A minibinder against the Arf-GAP domain of yeast SPS18

A phenylalanine on one of the target's helices lay at the heart of this site, with a leucine beside it and lysines and arginines nearby. The target was the Arf-GAP domain of sporulation protein SPS18 from Saccharomyces cerevisiae, and the binder was a 77-residue miniprotein. All structures and outcomes here came from computational prediction and assessment of the interface, and none was measured.

Target sequence: ENRKRLLRAKKAAGNNNCFECKSVNPQFVSCSFGIFICVNCANLLRGMGTNIFCVKSITMDNFEEKDVRRVEKSGNNRFGSFLSKNGILQNGIPLREKYDNLFAKSYKRRLANEVRSNDI

Starting binder: SEEERVREKIRELVEYMRRRGLLREAEAFVKAVRTNPGNSYEDQVEVLIDLLEENGSSEAARRIIEVLKELLRALRS

Backbone model:
């Protein structure tokens, strides 16, 4: 059920390409940012620590309802637009600058709150 | 404009934070805005709320959060 919802979400515009490198058919997600990423980028991003960037395999990890909802509400295009709107460049900047800043932290917190509000 | 009104209110609140013992929070906010040029005022308000909620129970922080939530409603209407 949750895996089928994630695969459906992956079909939405922008989600079938890795958020970072644009490789086709990403197999991992960040549950906190709700974005799809490939295995190579997932390995690099894990190095930042789970409090900044948490990564799960679509096929091998278990997903709670709230994890799936974050992915459904966010997506690569929404997070990309958020970064652009806030002057955070996607290419050529250190990965930590993109994900470990107060605006990115606020995005994660807002996304989590949106999921929690729907549980009313 | 509504945007200019919100900008001026954010500036006023940051100055109030400096006077009311929320200096660390105020300076973290100013640094974040400067290092991410082009950020929206809605996102600035959200960041400021997040910083103040981490501070916890200060009466000044709670009062400022109430004003910020009002600003957020205005930006979204």
């Amino acid at each position: 059920e949750n895996r089928k919802r994630l695969l459906r979400a992956k079909k939405a515009a922008g989600n079938n390409n890795c958020f970072e490198c644009k490789s086709v058919n990403p197999q991992f997600v960040s549950c906190s940012f709700g974005i799809f990423i490939c295995v190579n980028c997932a390995n690099l991003l894990r190095g930042m620590g789970t409090n900044i960037f948490c990564v799960k395999s679509i096929t091998m990890d278990n997903f709670e309802e709230k994890d799936v909802r974050r992915v459904e509400k966010s997506g690569n295009n929404r997070f990309g637009s958020f970064l652009s709107k806030n002057g955070i460049l996607q290419n050529g900047i250190p990965l930590r600058e993109k994900y470990d800043n107060l605006f990115a932290k606020s995005y994660k917190r807002r996304l989590a709150n949106e999921v929690r509000s729907n549980d009313i | 404009s509504e945007e200019e009104r919100v900008r001026e209110k954010i500036r006023e609140l940051v100055e109030y934070m400096r006077r009311r013992g929320l200096l660390r929070e105020a300076e973290a906010f100013v640094k974040a805005v400067r290092t991410n040029p082009g950020n929206s005022y809605e996102d600035q308000v959200e960041v400021l709320i997040d910083l103040l909620e981490e501070n916890g129970s200060s009466e000044a922080a709670r009062r400022i959060i109430e004003v910020l939530k009002e600003l957020l409603r205005a930006l979204r209407s």

That phenylalanine was target F103. In the starting model, binder V47 and D43 lay against it from helix 3, and N36 and N39 reached it from the preceding loop. Binder A32, V47 and L51 gathered around target L102, while acidic side chains along helix 3 formed salt bridges with target K85, K105, R109 and R110.

The first round made the replacement S40V in the binder's loop, where the serine rested against target K85 and shared a backbone hydrogen bond with N86. The variant was predicted to bind more weakly than the running best, at that point the starting design. It could not be placed reliably on the target. A branched valine may have suited the loop's conformation poorly, and the serine stayed.

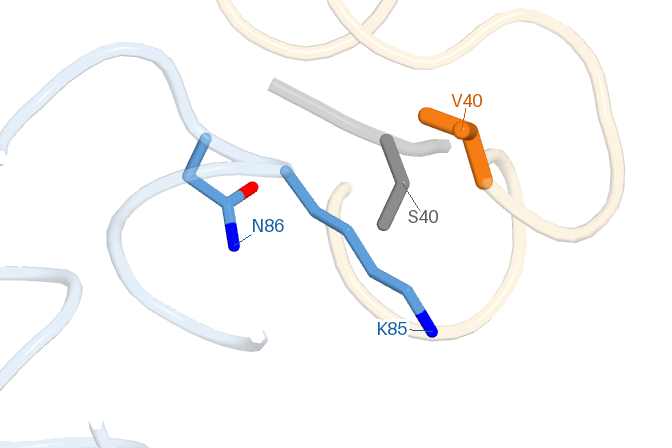
S40V beside target K85 and N86, with the old side chain in gray, the new one in orange and target residues in blue. Only one of the repeated predictions is pictured each time, with dashes for its possible hydrogen bonds; only those that persist from model to model count as bonds in the text.

Round two tried V33D in binder helix 2, at a valine that only grazed target F103. In the prediction, V33D appeared to impair binding. No trustworthy arrangement of the complex emerged. So slight a contact hardly explained the loss, though a charge here may have disturbed the binder's own packing.

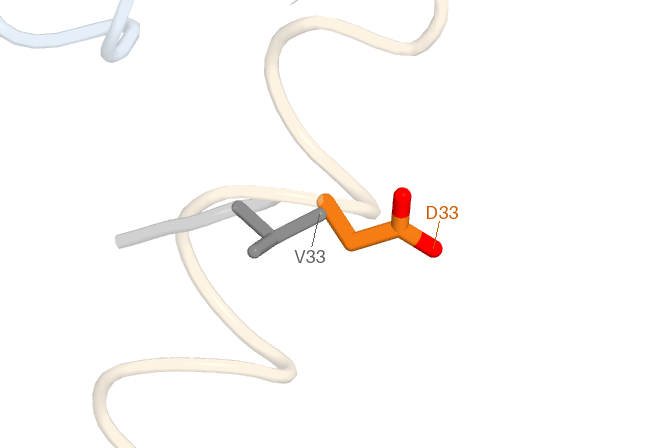
V33D, with the old binder laid onto the new pose and no target residue near enough to draw.

Next came N36F, at a loop asparagine that lay against target I88 and F103. It made the modelled binding far better, and the variant became the running best. The new ring contacted target I88, I93 and N101, all in loops. A broad nonpolar face probably covered this isoleucine-lined patch better than a small polar amide could.

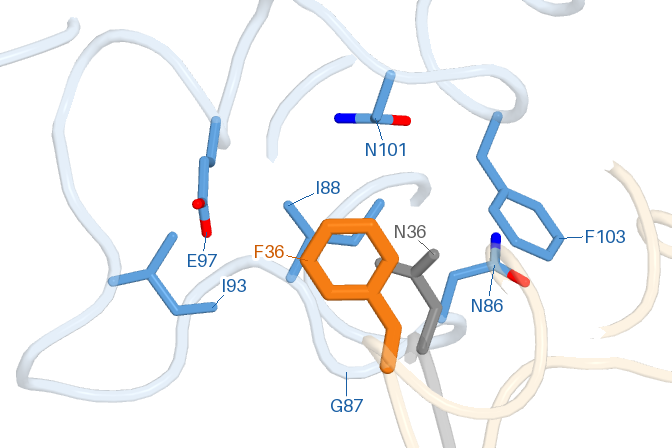
N36F among target N86, G87, I88, I93, E97, N101 and F103.

With F36 in place, round four tried D43I in binder helix 3. The aspartate had touched target F82, N86 and F103, hydrogen-bonded to N86 and paired with K85 and R110. The variant's computed affinity was lower than that of the running best. Isoleucine still met N86 and F103 but could make none of those polar bonds, and the binder also lost the S40 backbone bond to target N86 and the Q44 contact with F103. Either the missing charge or the branched bulk could have been responsible.

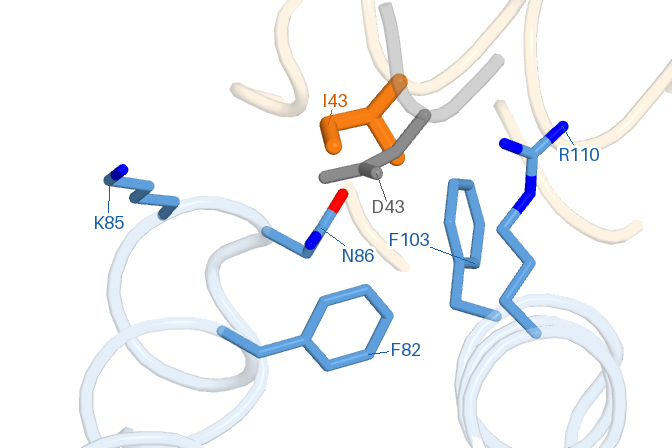
D43I with target F82, K85, N86, F103 and R110.

Round five made Q44L, at the neighbouring binder glutamine, which leaned on target F103. With this replacement, the binder was expected to fall far short of the running best. Its position on the target became uncertain, leaving no contacts to interpret. Since leucine is of similar size, the glutamine's polar tip or unbranched shape may have mattered.

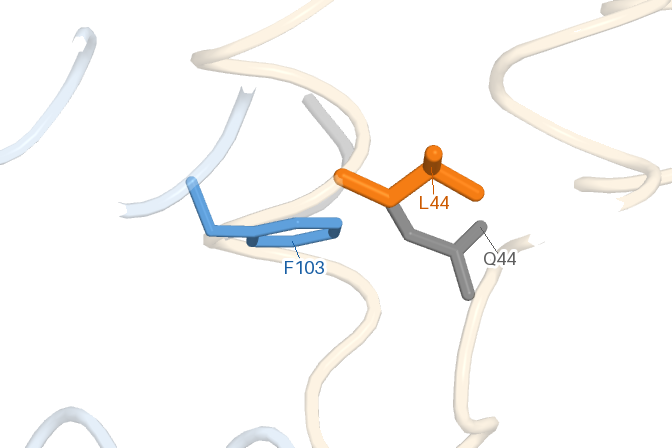
Q44L next to target F103.

Round six tested F36H, at the binder ring that met target I88, I93 and N101. When the binder carried histidine, its predicted affinity fell. The imidazole kept I88 and N101 but no longer reached I93. Being smaller and more polar, it was presumably a poorer cover for this surface.

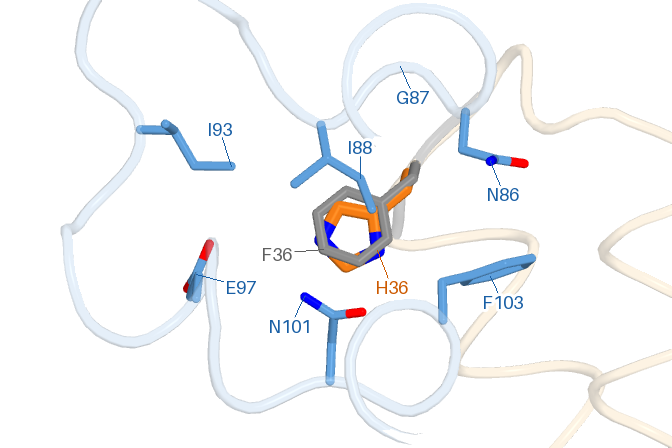
F36H among target N86, G87, I88, I93, E97, N101 and F103.

The following round made N39A, shortening a binder loop residue that touched target N86 and F103. Set against the running best, the variant was predicted to bind more tightly, so N39A was carried forward with N36F. Alanine touched the same residues, and the contacts therefore did not explain the gain. Perhaps a methyl group filled the space without the cost of stripping water from an amide.

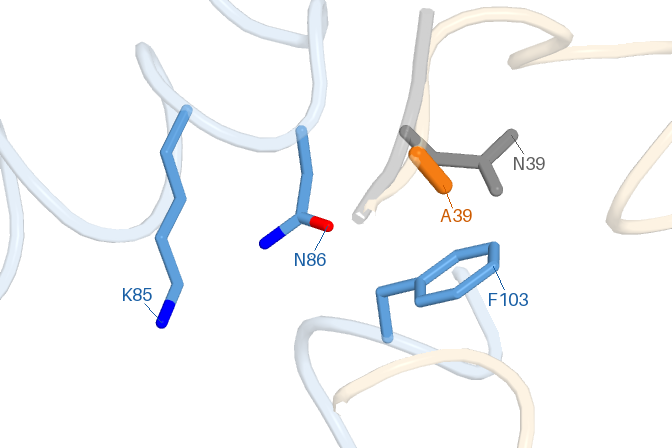
N39A with target K85, N86 and F103.

Round eight tried F36I. In the updated running best, the binder's phenylalanine contacted target I88, I93, N101 and F103. The replacement appeared to weaken the modelled binding. Isoleucine retained all but I93, and binder A39 came away from target N86. New salt bridges, from binder E42 to target K85 and binder E46 to target R110, did not make up the difference. Hydrophobicity alone seemed insufficient without the ring's size and flatness.

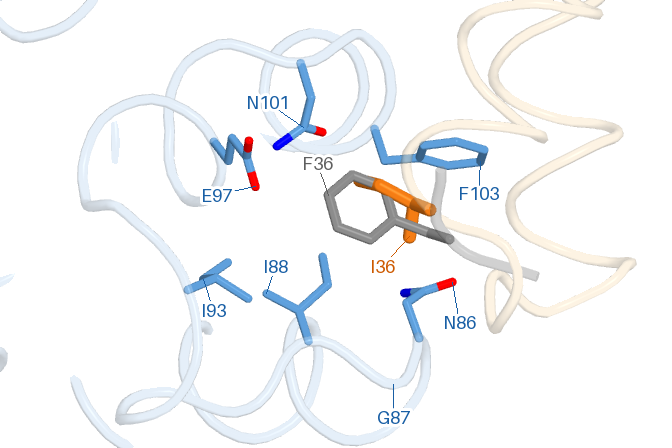
F36I among target N86, G87, I88, I93, E97, N101 and F103.

Round nine introduced A32Y in binder helix 2, where the alanine sat against target L102. This made the predicted binding far worse. The model offered no dependable docking of the variant. Most likely a tyrosine could not fit where a methyl group had closely approached the target.

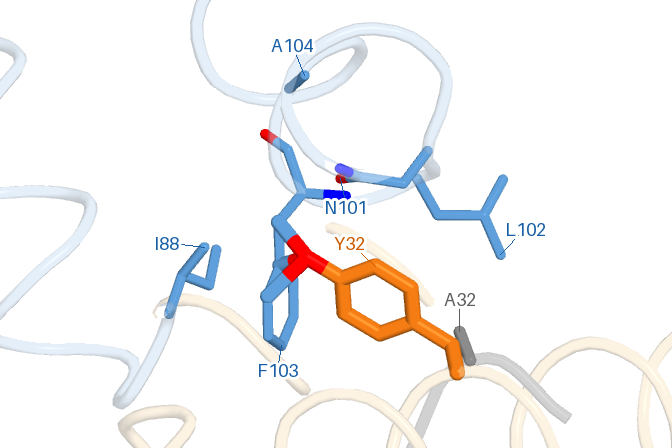
A32Y with target I88, N101, L102, F103 and A104.

Then came V47Y in binder helix 3, at the valine touching both target L102 and F103. Compared with the running best, the variant had a much lower computed affinity. Again the binding geometry was unresolved. A large ring in the middle of the interface may have held the helix away from the target.

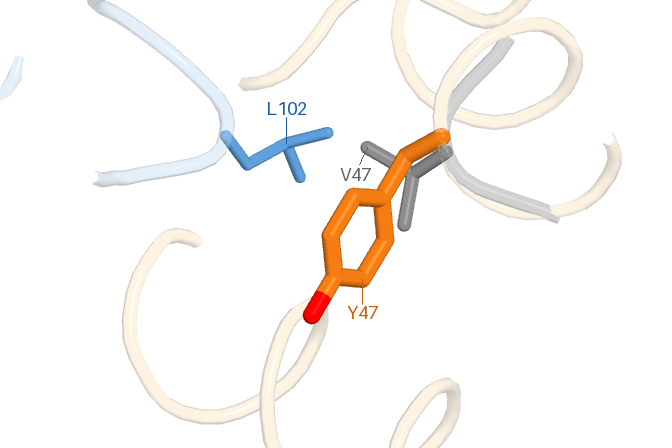
V47Y near target L102, with the old binder laid onto the new pose.

Round eleven made E53F further along that helix, where the glutamate formed a salt bridge with target R109. With E53F included, the binder was predicted to track the running best closely, and the replacement was not kept. The phenylalanine found no lasting partner on the target. Binder E54 paired with R109 instead, which may have offset the loss.

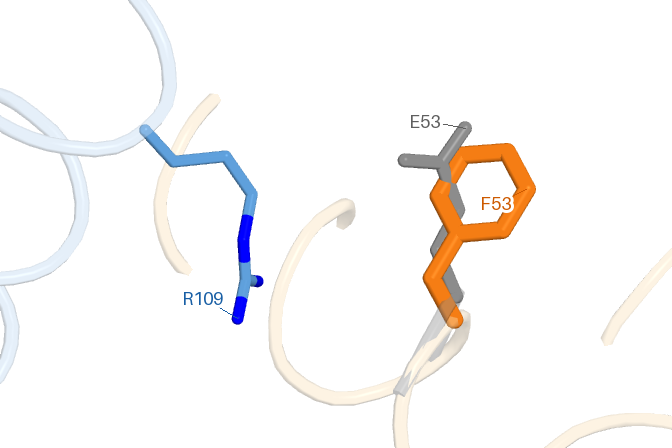
E53F beside target R109.

Round twelve tried V47S, at the binder valine lying across target L102 and F103. With serine there, the expected affinity dropped. Serine still touched both residues, although binder D43 lost its contact with F103. A small hydroxyl-bearing side chain was probably a poor match for these nonpolar partners. Taken with the tyrosine result, this suggested a need for something both compact and hydrophobic.

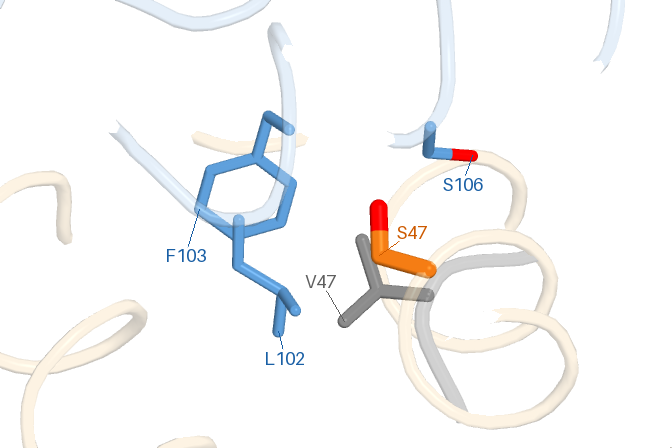
V47S with target L102, F103 and S106.

In round thirteen, F36A trimmed away the binder ring that contacted target I88, I93, N101 and F103. The variant was modelled as binding far more weakly than the running best. Alanine reached only target N86 and F103. Elsewhere, binder S40 lost its backbone bond to N86, and binder Q44 and D50 no longer nestled against target F103 and S106, respectively. The ring may thus have helped seat the wider interface.

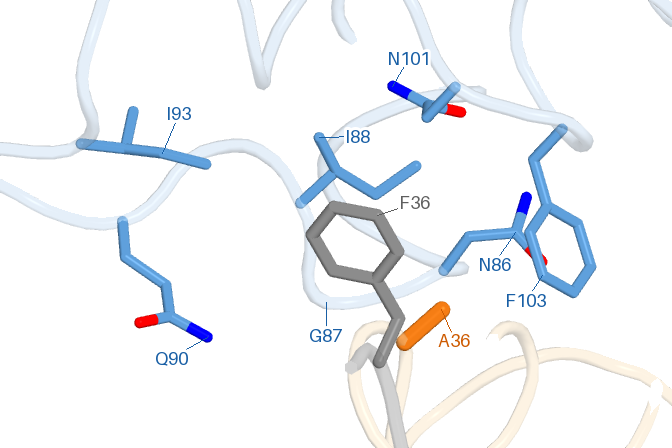
F36A among target N86, G87, I88, Q90, I93, N101 and F103.

Round fourteen made D43G, at the binder aspartate that touched target F82, N86 and F103 and had polar bonds to K85, N86 and R110. D43G appeared to have essentially no effect on predicted binding, and the aspartate was retained. Glycine only brushed N86 and F103, but new backbone-to-backbone hydrogen bonds joined binder A39 to target N86 and binder S40 to target K85, and binder E42 paired with K85. The loop may have settled closer and compensated. The aspartate therefore seemed dispensable, and isoleucine had perhaps removed its bonds while leaving no room for such an adjustment.

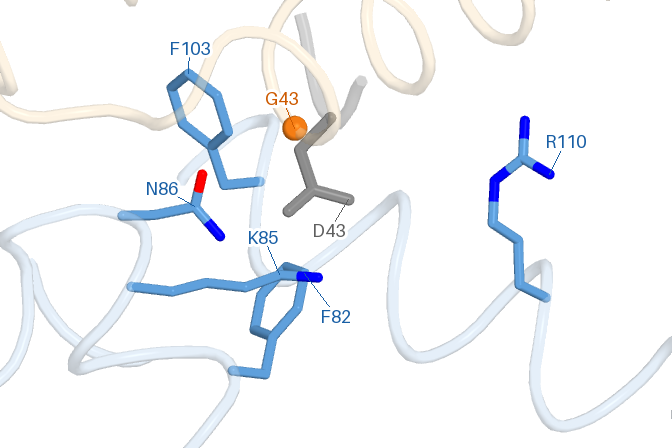
D43G with target F82, K85, N86, F103 and R110.

Round fifteen tried E53D, shortening the binder acid paired with target R109. By the prediction, it left binding about the same, and the running best stood. The aspartate scarcely reached R109, and binder D50 also lost its bridge to that arginine, while binder E54 gained one. As with E53F, the neighbouring acids seemed able to stand in for each other.

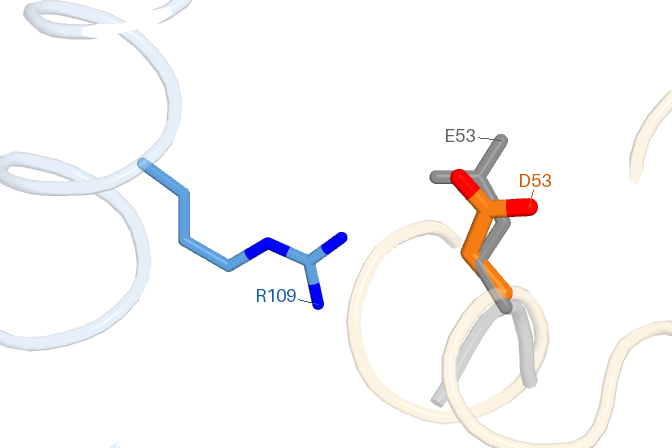
E53D beside target R109.

The next replacement was E46N in binder helix 3, where the glutamate lay against target R110 without a salt bridge. The variant's computed affinity was slightly higher, and it became the running best, adding E46N to N36F/N39A. Asparagine kept the contact and also hydrogen-bonded to R110, whose salt bridge shifted from binder D43 to D50, while binder E54 paired with target R109. The shorter amide may have positioned R110 a little more favorably.

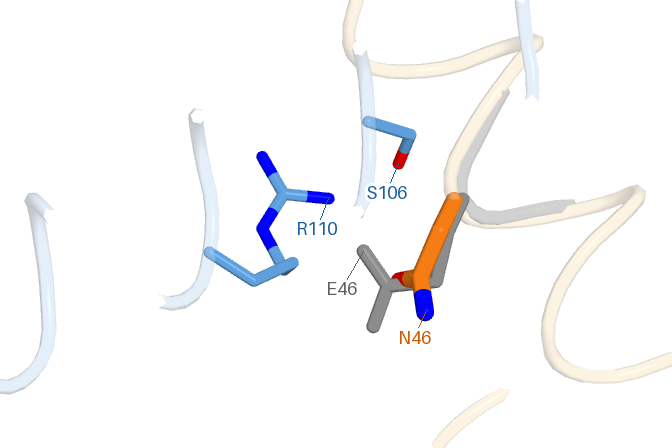
E46N with target S106 and R110.

Round seventeen tested F36Q, at the binder phenylalanine that now touched target I88, N101 and F103. Carrying glutamine, the binder was predicted to underperform the running best by a wide margin. The new side chain kept I88 and F103 but lost N101. Also gone were hydrogen bonds from binder S40 to target N86 and binder N46 to target R110, and the bridge from binder E54 to target R109. Like the original asparagine, a flexible amide seemed a poor substitute for a rigid nonpolar ring.

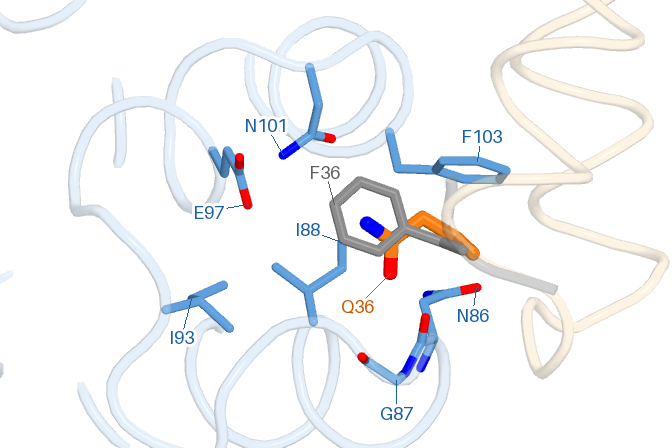
F36Q among target N86, G87, I88, I93, E97, N101 and F103.

The best design overall was N36F/N39A/E46N. It was predicted to bind far better than the starting design, and its interface was modelled with confidence.

Final binder: SEEERVREKIRELVEYMRRRGLLREAEAFVKAVRTFPGASYEDQVNVLIDLLEENGSSEAARRIIEVLKELLRALRS

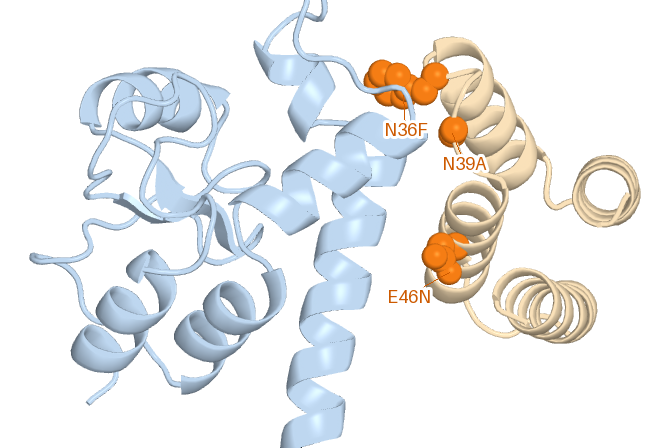
The whole final complex, with the target in pale blue, the binder in pale orange and the side chains that differ from the start as orange spheres.

What the predictions favored most was a large nonpolar ring at binder position 36, against target I88, N101 and F103. Histidine and isoleucine fell short of phenylalanine there, and alanine and the amides fell far short. Around target L102 and F103 they favored compact nonpolar side chains, with alanine at binder positions 32 and 39 and valine at 47. Tyrosine at 32 or 47 and serine at 47 were choices to avoid. Binder V33, S40 and Q44 were also best kept, though each was tested against only one alternative.

Toward the target's lysines and arginines, the predictions were more permissive. The favored binder presented D50 and E54 to the patch formed by target K105, R109 and R110, although neither acid was itself varied, and it gained slightly from a neutral hydrogen-bonding asparagine at 46. Binder position 53 tolerated the loss of its salt bridge, and position 43 accepted either aspartate or glycine, while a bulky, branched isoleucine there lowered the predicted affinity.